Side-chain changes in a minibinder against a DUF1599 domain-containing protein

The target, a DUF1599 domain-containing protein or one domain of it: MGEQSKNTDADRFKDITDKMSDTYKRKNHDYGNAFSEMYDELGINYGYGKIREKVNRIKTLKDNEAQVANEPLEDALLDCANYCILTLMEYQKRKEHGTD

The starting minibinder, 83 residues long: QSSNWTDEGLDVVALIGELVEELGKDQGKILRKFIRIIRRNRALEDREKLKEAFSEFIEYLEEKGAPEELIEGLKRIKEKHLN

The predicted pose of the binder on its target:
Amino acid sequence: MGEQSKNTDADRFKDITDKMSDTYKRKNHDYGNAFSEMYDELGINYGYGKIREKVNRIKTLKDNEAQVANEPLEDALLDCANYCILTLMEYQKRKEHGTD
Amino acid sequence: QSSNWTDEGLDVVALIGELVEELGKDQGKILRKFIRIIRRNRALEDREKLKEAFSEFIEYLEEKGAPEELIEGLKRIKEKHLN
């Protein structure tokens, strides 16, 4: 029996989100909250634009895998999920403070 | 906040955001100022205005001796999305 005998879908989901959280903490510490600052300037259209760009990358990668070496599809999926979460976070913060 | 951003405007905004994250705080301020200018002129809603704004900004940065990374990043965005 391997050391990974408890690899459930819930465990995989948690591993992915833990890595995303660690990346967010590191970037936020090093760069400040650049996403939030751009969102302040541009509103939800910035969040939508980031999400849309990652969806377009996924579309290209899934349709042209043989033409795109090094298979960055996983990275594109993670980026898309990341910007959805960041957009939701900005939406929630402003909802909590009204028109803030 | 009515918004009729073009597809090019959406793409440009996303890529400028990536440059802000990659190039550090000083370049981020320059890029945010550029974004504010193109938004005030509604260039995110008009491909020709956005194309002109990009060309003028790149020329300005070249004349000012801005870092090559910033200029190259903006040129890549223009070439890919506004050519």
């Amino acid at each position: 029996m391997g050391e990974q005998s408890k690899n459930t879908d819930a465990d995989r989901f948690k591993d992915i989100t833990d890595k995303m959280s660690d990346t967010y903490k590191r970037k936020n510490h090093d760069y400040g909250n650049a996403f939030s600052e751009m969102y302040d300037e541009l509103g939800i259209n910035y969040g939508y634009g980031k999400i849309r760009e990652k969806v377009n990358r996924i579309k290209t990668l899934k349709d042209n895998e043989a033409q795109v070496a090094n298979e960055p599809l996983e990275d594109a999926l993670l980026d898309c999920a990341n910007y959805c979460i960041l957009t939701l976070m900005e939406y929630q913060k402003r909802k909590e403070h009204g028109t803030d | 906040q009515s918004s009729n951003w073009t597809d090019e405007g959406l793409d440009v905004v996303a890529l400028i955001g990536e440059l802000v994250e990659e190039l550090g705080k000083d370049q981020g301020k320059i890029l945010r100022k550029f974004i504010r200018i193109i938004r005030r002129n509604r260039a995110l809603e008009d491909r020709e205005k956005l194309k002109e704004a990009f060309s003028e900004f790149i020329e300005y940065l070249e004349e000012k001796g801005a870092p090559e990374e910033l200029i190259e990043g903006l040129k890549r965005i223009k070439e890919k999305h506004l050519n």

The site was a largely helical surface where the target's M38, L42, Y46 and Y48 lay among acidic E37 and E41 and basic K50 and R52. The binder met it with an N-terminal loop and its first two helices. On helix 1, L10 and V13 made nonpolar contacts while D7 and D11 paired with target R52. On helix 2, I35 rested against target L42, and R32 and R36 paired with target E37 and E41.

All structures and binding effects described here were computed, not measured. Each trial was compared with the parent sequence, meaning the best design up to that point.

A quick pass on W5->L in trial 1 suggested a loss of predicted binding. The binder's loop tryptophan had lain against target L42 and N45, and with leucine the binder could not be placed reliably. Leucine is also hydrophobic, so the missing feature may have been the broad surface of the indole ring.

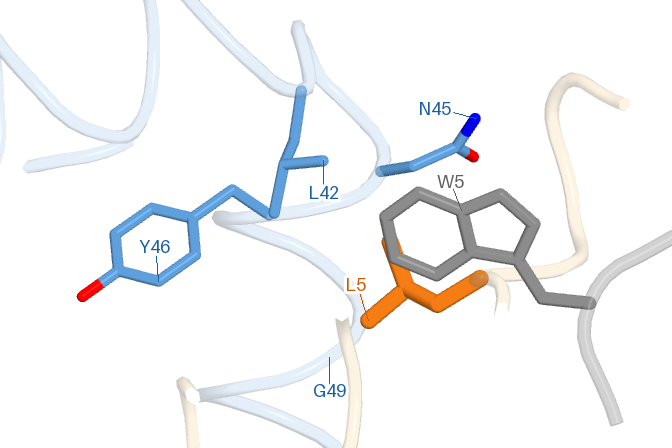
W5->L beside target L42, N45 and Y46, with the old side chain in gray, the new one in orange and target residues in blue. Here and below, any dashes link polar atoms that lie close in one sampled model; the text counts only contacts that most of the models share.

Trial 2 considered A14->S, which tended to worsen modelled binding. A14, on binder helix 1, had sat against target K50, with a backbone hydrogen bond between them. The serine variant had no dependable placement. A hydroxyl is costly to bury without a partner, which may have made it a poor substitute in this close contact.

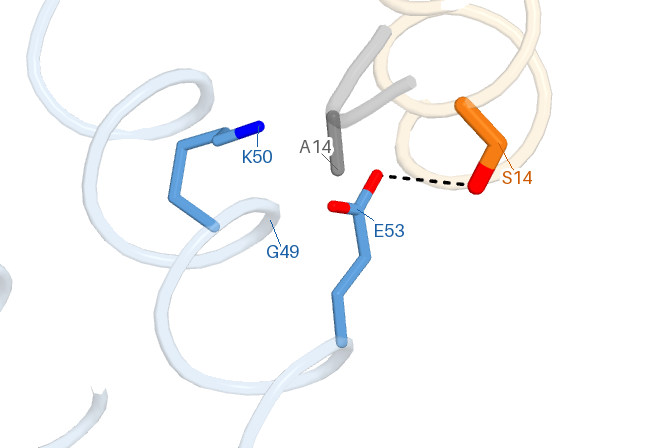
A14->S with target G49, K50 and E53.

As for the R32->F variant in trial 3, it was predicted to bind the target worse. The binder's arginine had leaned on target E37 and M38 and formed a salt bridge with E37. No trustworthy complex emerged with phenylalanine, which offers nonpolar surface but cannot complement a carboxylate. The charge probably mattered here.

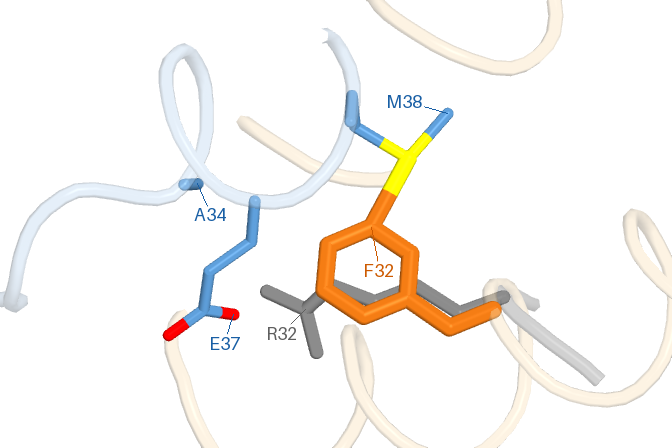
R32->F with target A34, E37 and M38.

The outcome of W5->H in trial 4 was a strong predicted destabilization of the complex. The binder's position became uncertain, leaving no clear replacement for the contacts with target L42 and N45. Histidine is aromatic but smaller and more polar than tryptophan. Together with the leucine result, this suggested a need for a large, mostly nonpolar ring.

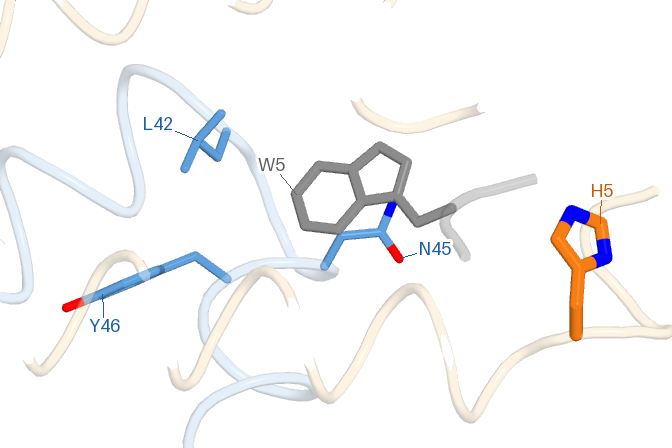
W5->H overlaid on the parent's pose, with target L42, N45 and Y46.

Trial 5 made mutant E21->I, and computed target binding was diminished. E21, on binder helix 1, had formed a hydrogen bond with target Y83, which an isoleucine side chain cannot do. The variant's binding mode was unresolved, so the cost could have come from losing a polar group or from adding a branched, nonpolar one.

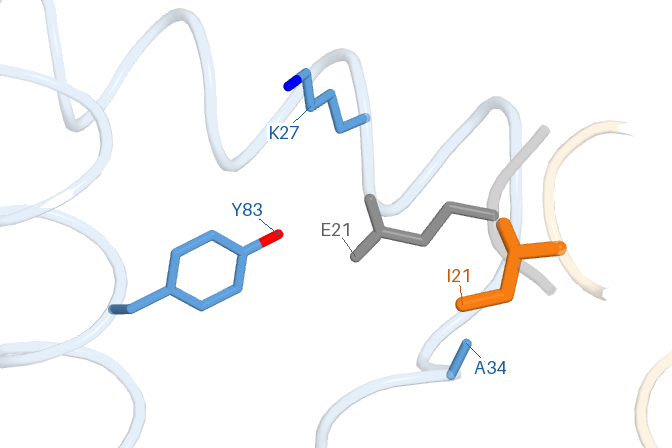
E21->I with target K27, A34 and Y83.

The variant with G17->R, E21->Y and R32->M in trial 6 was expected to bind far more weakly than the parent sequence. Binder G17 had only grazed target M38, Y46 and K50, and arginine may not have fitted there. The other changes removed the glutamate that bonded to target Y83 and the charge that paired with target E37. No reliable arrangement was found, and the effects could not be separated.

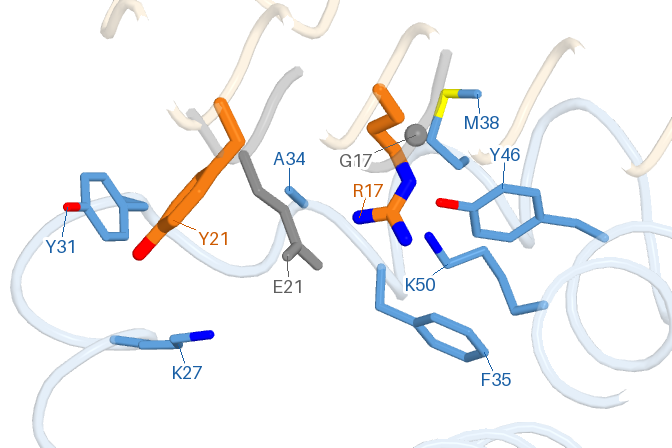
G17->R and E21->Y overlaid on the parent's pose, with target residues including Y31, M38, Y46 and K50.

In trial 7, a quick look at E18->Q indicated that it hurt predicted binding. E18, on binder helix 1, had made only marginal contact with target K50, and the variant could not be positioned with confidence. Glutamine may have given up a longer-range attraction to that lysine, but the direct contacts explained little.

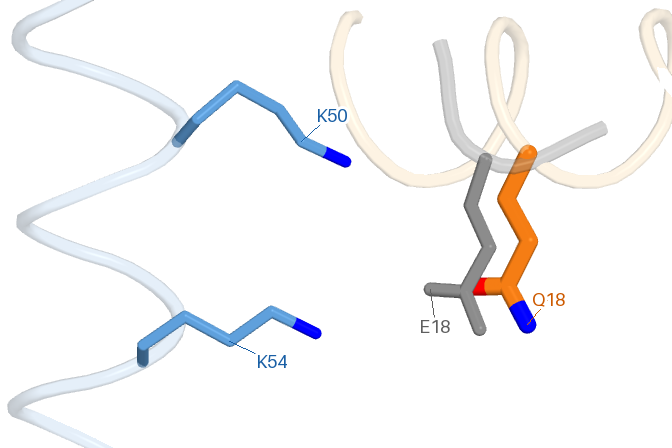
E18->Q overlaid on the parent's pose, with target K50 and K54.

Trial 8 took up A14->I, which tended to weaken binding in the model. Alanine's close fit against target K50 gave way to an uncertain complex. Since both a small polar residue and a bulky nonpolar one had fared worse, the position appeared to suit something small and nonpolar. The starting design remained the parent sequence.

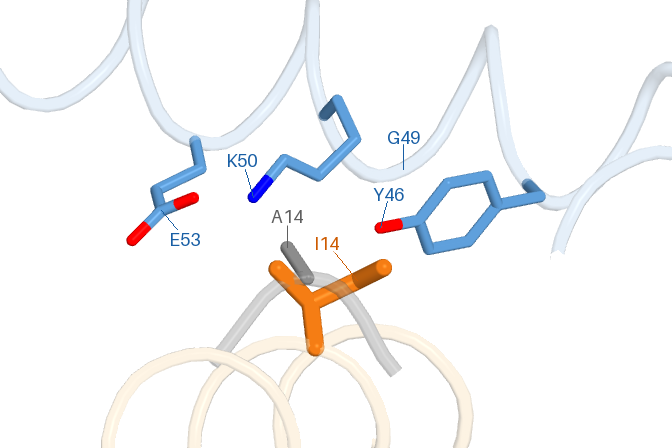
A14->I with target Y46, G49, K50 and E53.

With the V20->F variant in trial 9, the prediction was far better binding. V20, on binder helix 1, had scarcely reached target A34, whereas phenylalanine settled against A34, E37 and M38. Binder I16 also gained contact with target M38, and binder R32 added a salt bridge to target E41. The ring probably filled space that valine had left open. This variant became the parent sequence.

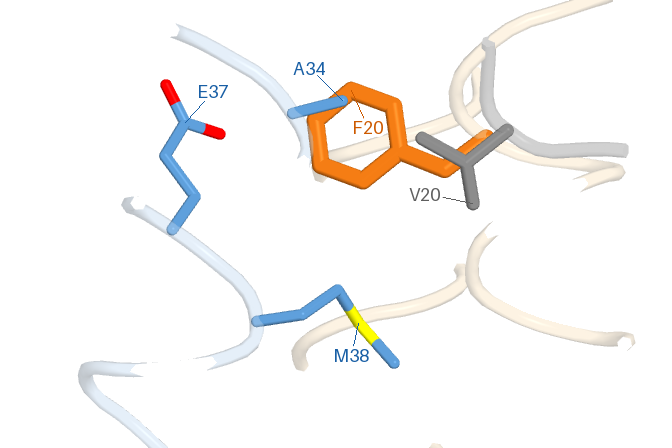
V20->F with target A34, E37 and M38.

The combined outcome of S3->E, V13->I and F20->L in trial 10 was a less stable predicted complex. Binder position 3 still only brushed target N45, and I13 kept valine's contacts with target L42 and Y46. L20, however, retained only target M38, and binder I16 lost its contact with that methionine. Removal of the ring was the likeliest cause, although it was not tested alone.

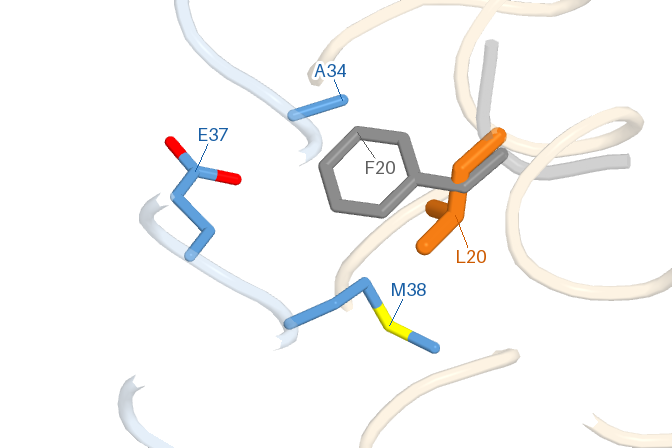
F20->L with target A34, E37 and M38.

In mutant K33->E, trial 11, predicted target binding was reduced. Neither residue at this position on binder helix 2 made lasting contact with the target, so contacts did not explain the result. One possibility was that reversing the charge made the helix less attractive to target E37 and E41.

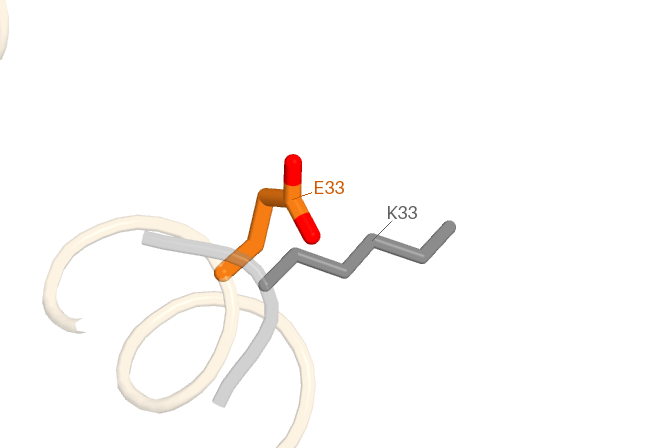
K33->E, with no target residue near enough to be drawn.

The trial 12 variant, carrying E18->N, K25->E and I35->A, was forecast to show much weaker binding than the parent sequence. In the parent, binder E18 had been near the similarly charged target E53, K25 had no persistent partner, and I35 had nestled against target M38, E41 and L42. The variant yielded no credible binding mode. Lost packing and altered charge were both plausible causes, and no single change could be blamed.

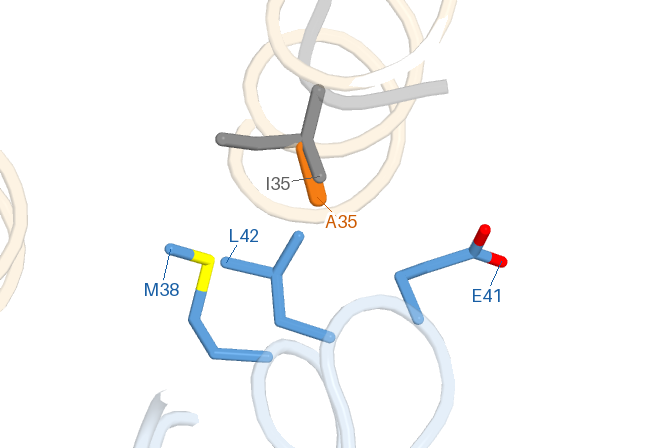
I35->A with target M38, E41 and L42.

Trial 13 examined I16->Y, which worsened modelled binding sharply. The isoleucine on binder helix 1 had touched target M38, while tyrosine found no stable contact. Binder L31 now met M38, but binder R32 lost its packing against target E37 and its salt bridges to E37 and E41. The larger side chain seemed to have disturbed how helix 2 met the target.

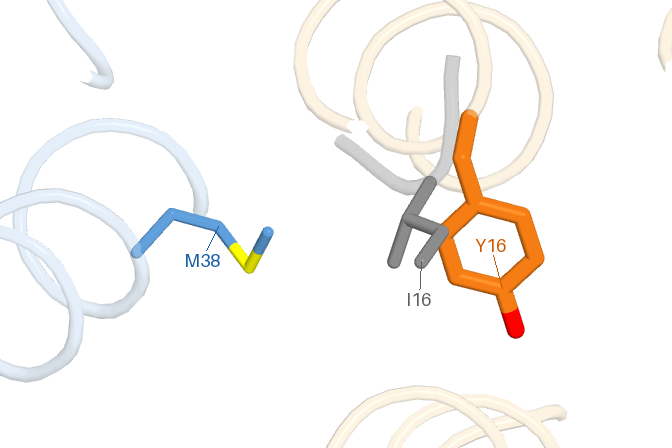
I16->Y with target M38.

As for S3->E on its own in trial 14, it was computed to bind the target better. Serine and glutamate in this binder loop both made only glancing contact with target N45. Elsewhere, binder E21 lost its hydrogen bond to target Y83 and binder R36 its packing against target E41, so the contacts did not account for the gain. The change joined F20 in the parent sequence, and it now looked an unlikely cause of the setback in trial 10.

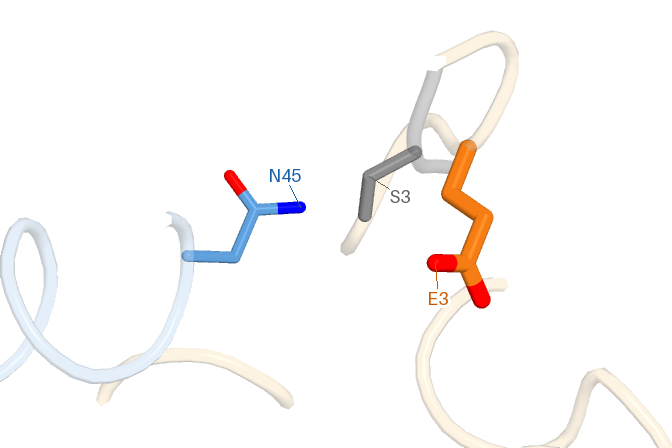
S3->E with target N45.

The result of V13->W, G17->V and R39->I in trial 15 was a greatly destabilized complex in the prediction. Binder V13 had fitted against target L42 and Y46, with G17 just within reach of target M38 and Y46. Binder R39 had hydrogen-bonded to the backbone of target E41 and lain along L42. The variant's placement was unreliable. Crowding along helix 1, loss of the arginine, or both could have been responsible.

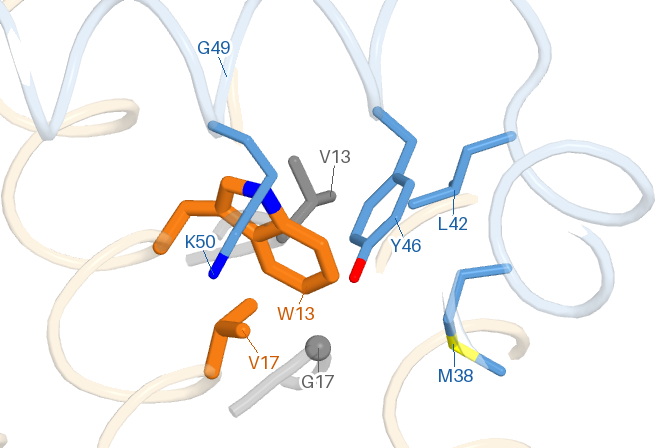
V13->W and G17->V with target M38, L42, Y46 and K50.

For mutant G17->M in trial 16, expected target binding fell steeply. Glycine had skimmed target M38 and Y46, and methionine gave no well-defined complex. This isolated change agreed with the combinations containing arginine or valine here. Glycine's sparse contacts probably marked a close approach with little room for a side chain.

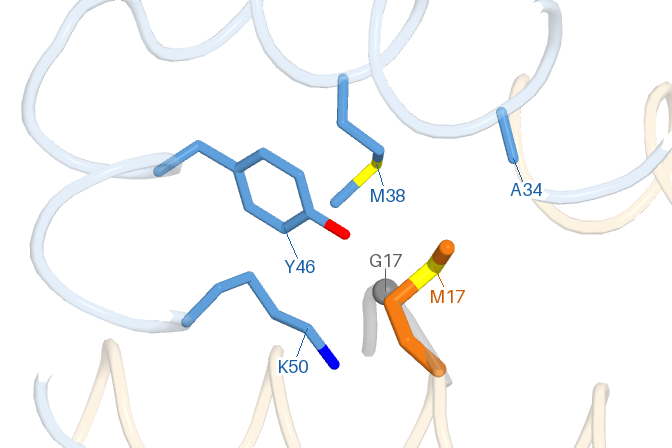
G17->M with target A34, M38, Y46 and K50.

The variant with L15->D, G28->R and I35->A in trial 17 was expected to bind more strongly than the parent sequence. On binder helix 2, G28 had lacked a steady partner, whereas R28 formed a salt bridge with target E37 and a hydrogen bond to the backbone of target Y31. A35 kept isoleucine's contact with target L42 but lost M38. On helix 1, L15 had hardly met target E53, and D15 put a like charge near it. The arginine was the most plausible source of the gain, but no variant isolated it. All three changes were kept.

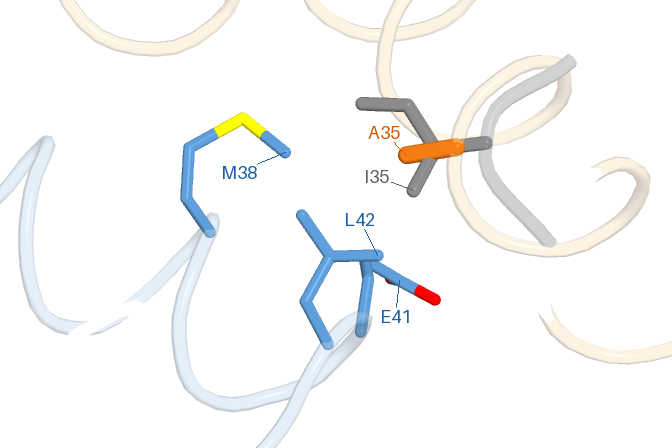
I35->A with target M38, E41 and L42.

The best design overall carried S3->E, L15->D, V20->F, G28->R and I35->A. It had a confidently modelled interface and was predicted to bind far better than the start.

Its sequence: QSENWTDEGLDVVADIGELFEELGKDQRKILRKFARIIRRNRALEDREKLKEAFSEFIEYLEEKGAPEELIEGLKRIKEKHLN

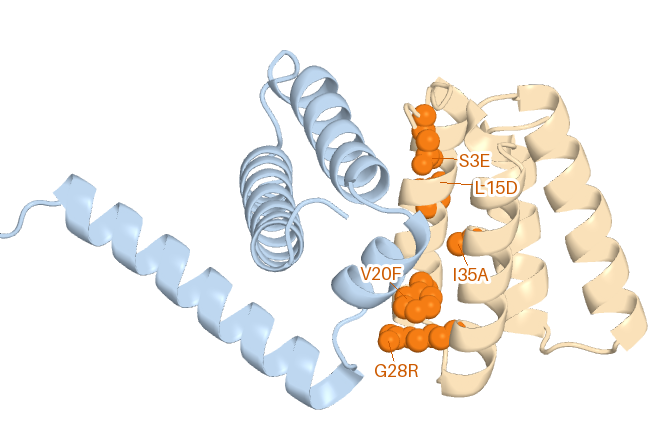
The whole final complex, with the target in pale blue, the binder in pale orange and side chains that differ from the start as orange spheres.

The predictions favored a binder that covered the target's nonpolar surface with side chains of well-matched size. The clearest gain came from phenylalanine at binder position 20, over target A34, E37 and M38. Tryptophan was preferred at position 5, against target L42 and N45, while binder L10 and V13 covered target Y48, L42 and Y46. Other helix 1 positions favored their original residues: alanine at 14, isoleucine at 16 and glycine at 17.

Around that center, the predictions favored complementary charges. Binder D7 and D11 paired with target R52, and arginines at 28, 32, 36 and 39 engaged target E37 and E41, although only R32 among these was changed alone. Glutamate at binder position 3 helped for no evident reason, alanine at 35 was tolerated in one combination, and the hydrogen bond to target Y83 was absent from the best design. Binder D15 and E18 remained close to target E53, but neutralizing E18 had lowered predicted binding in the starting design, so removing those charges was no assured gain. The changes to avoid were added bulk at 14, 16 or 17, a polar residue at 14, smaller side chains at 5 or 20, nonpolar replacements at 21 or 32, and an acidic residue at 33.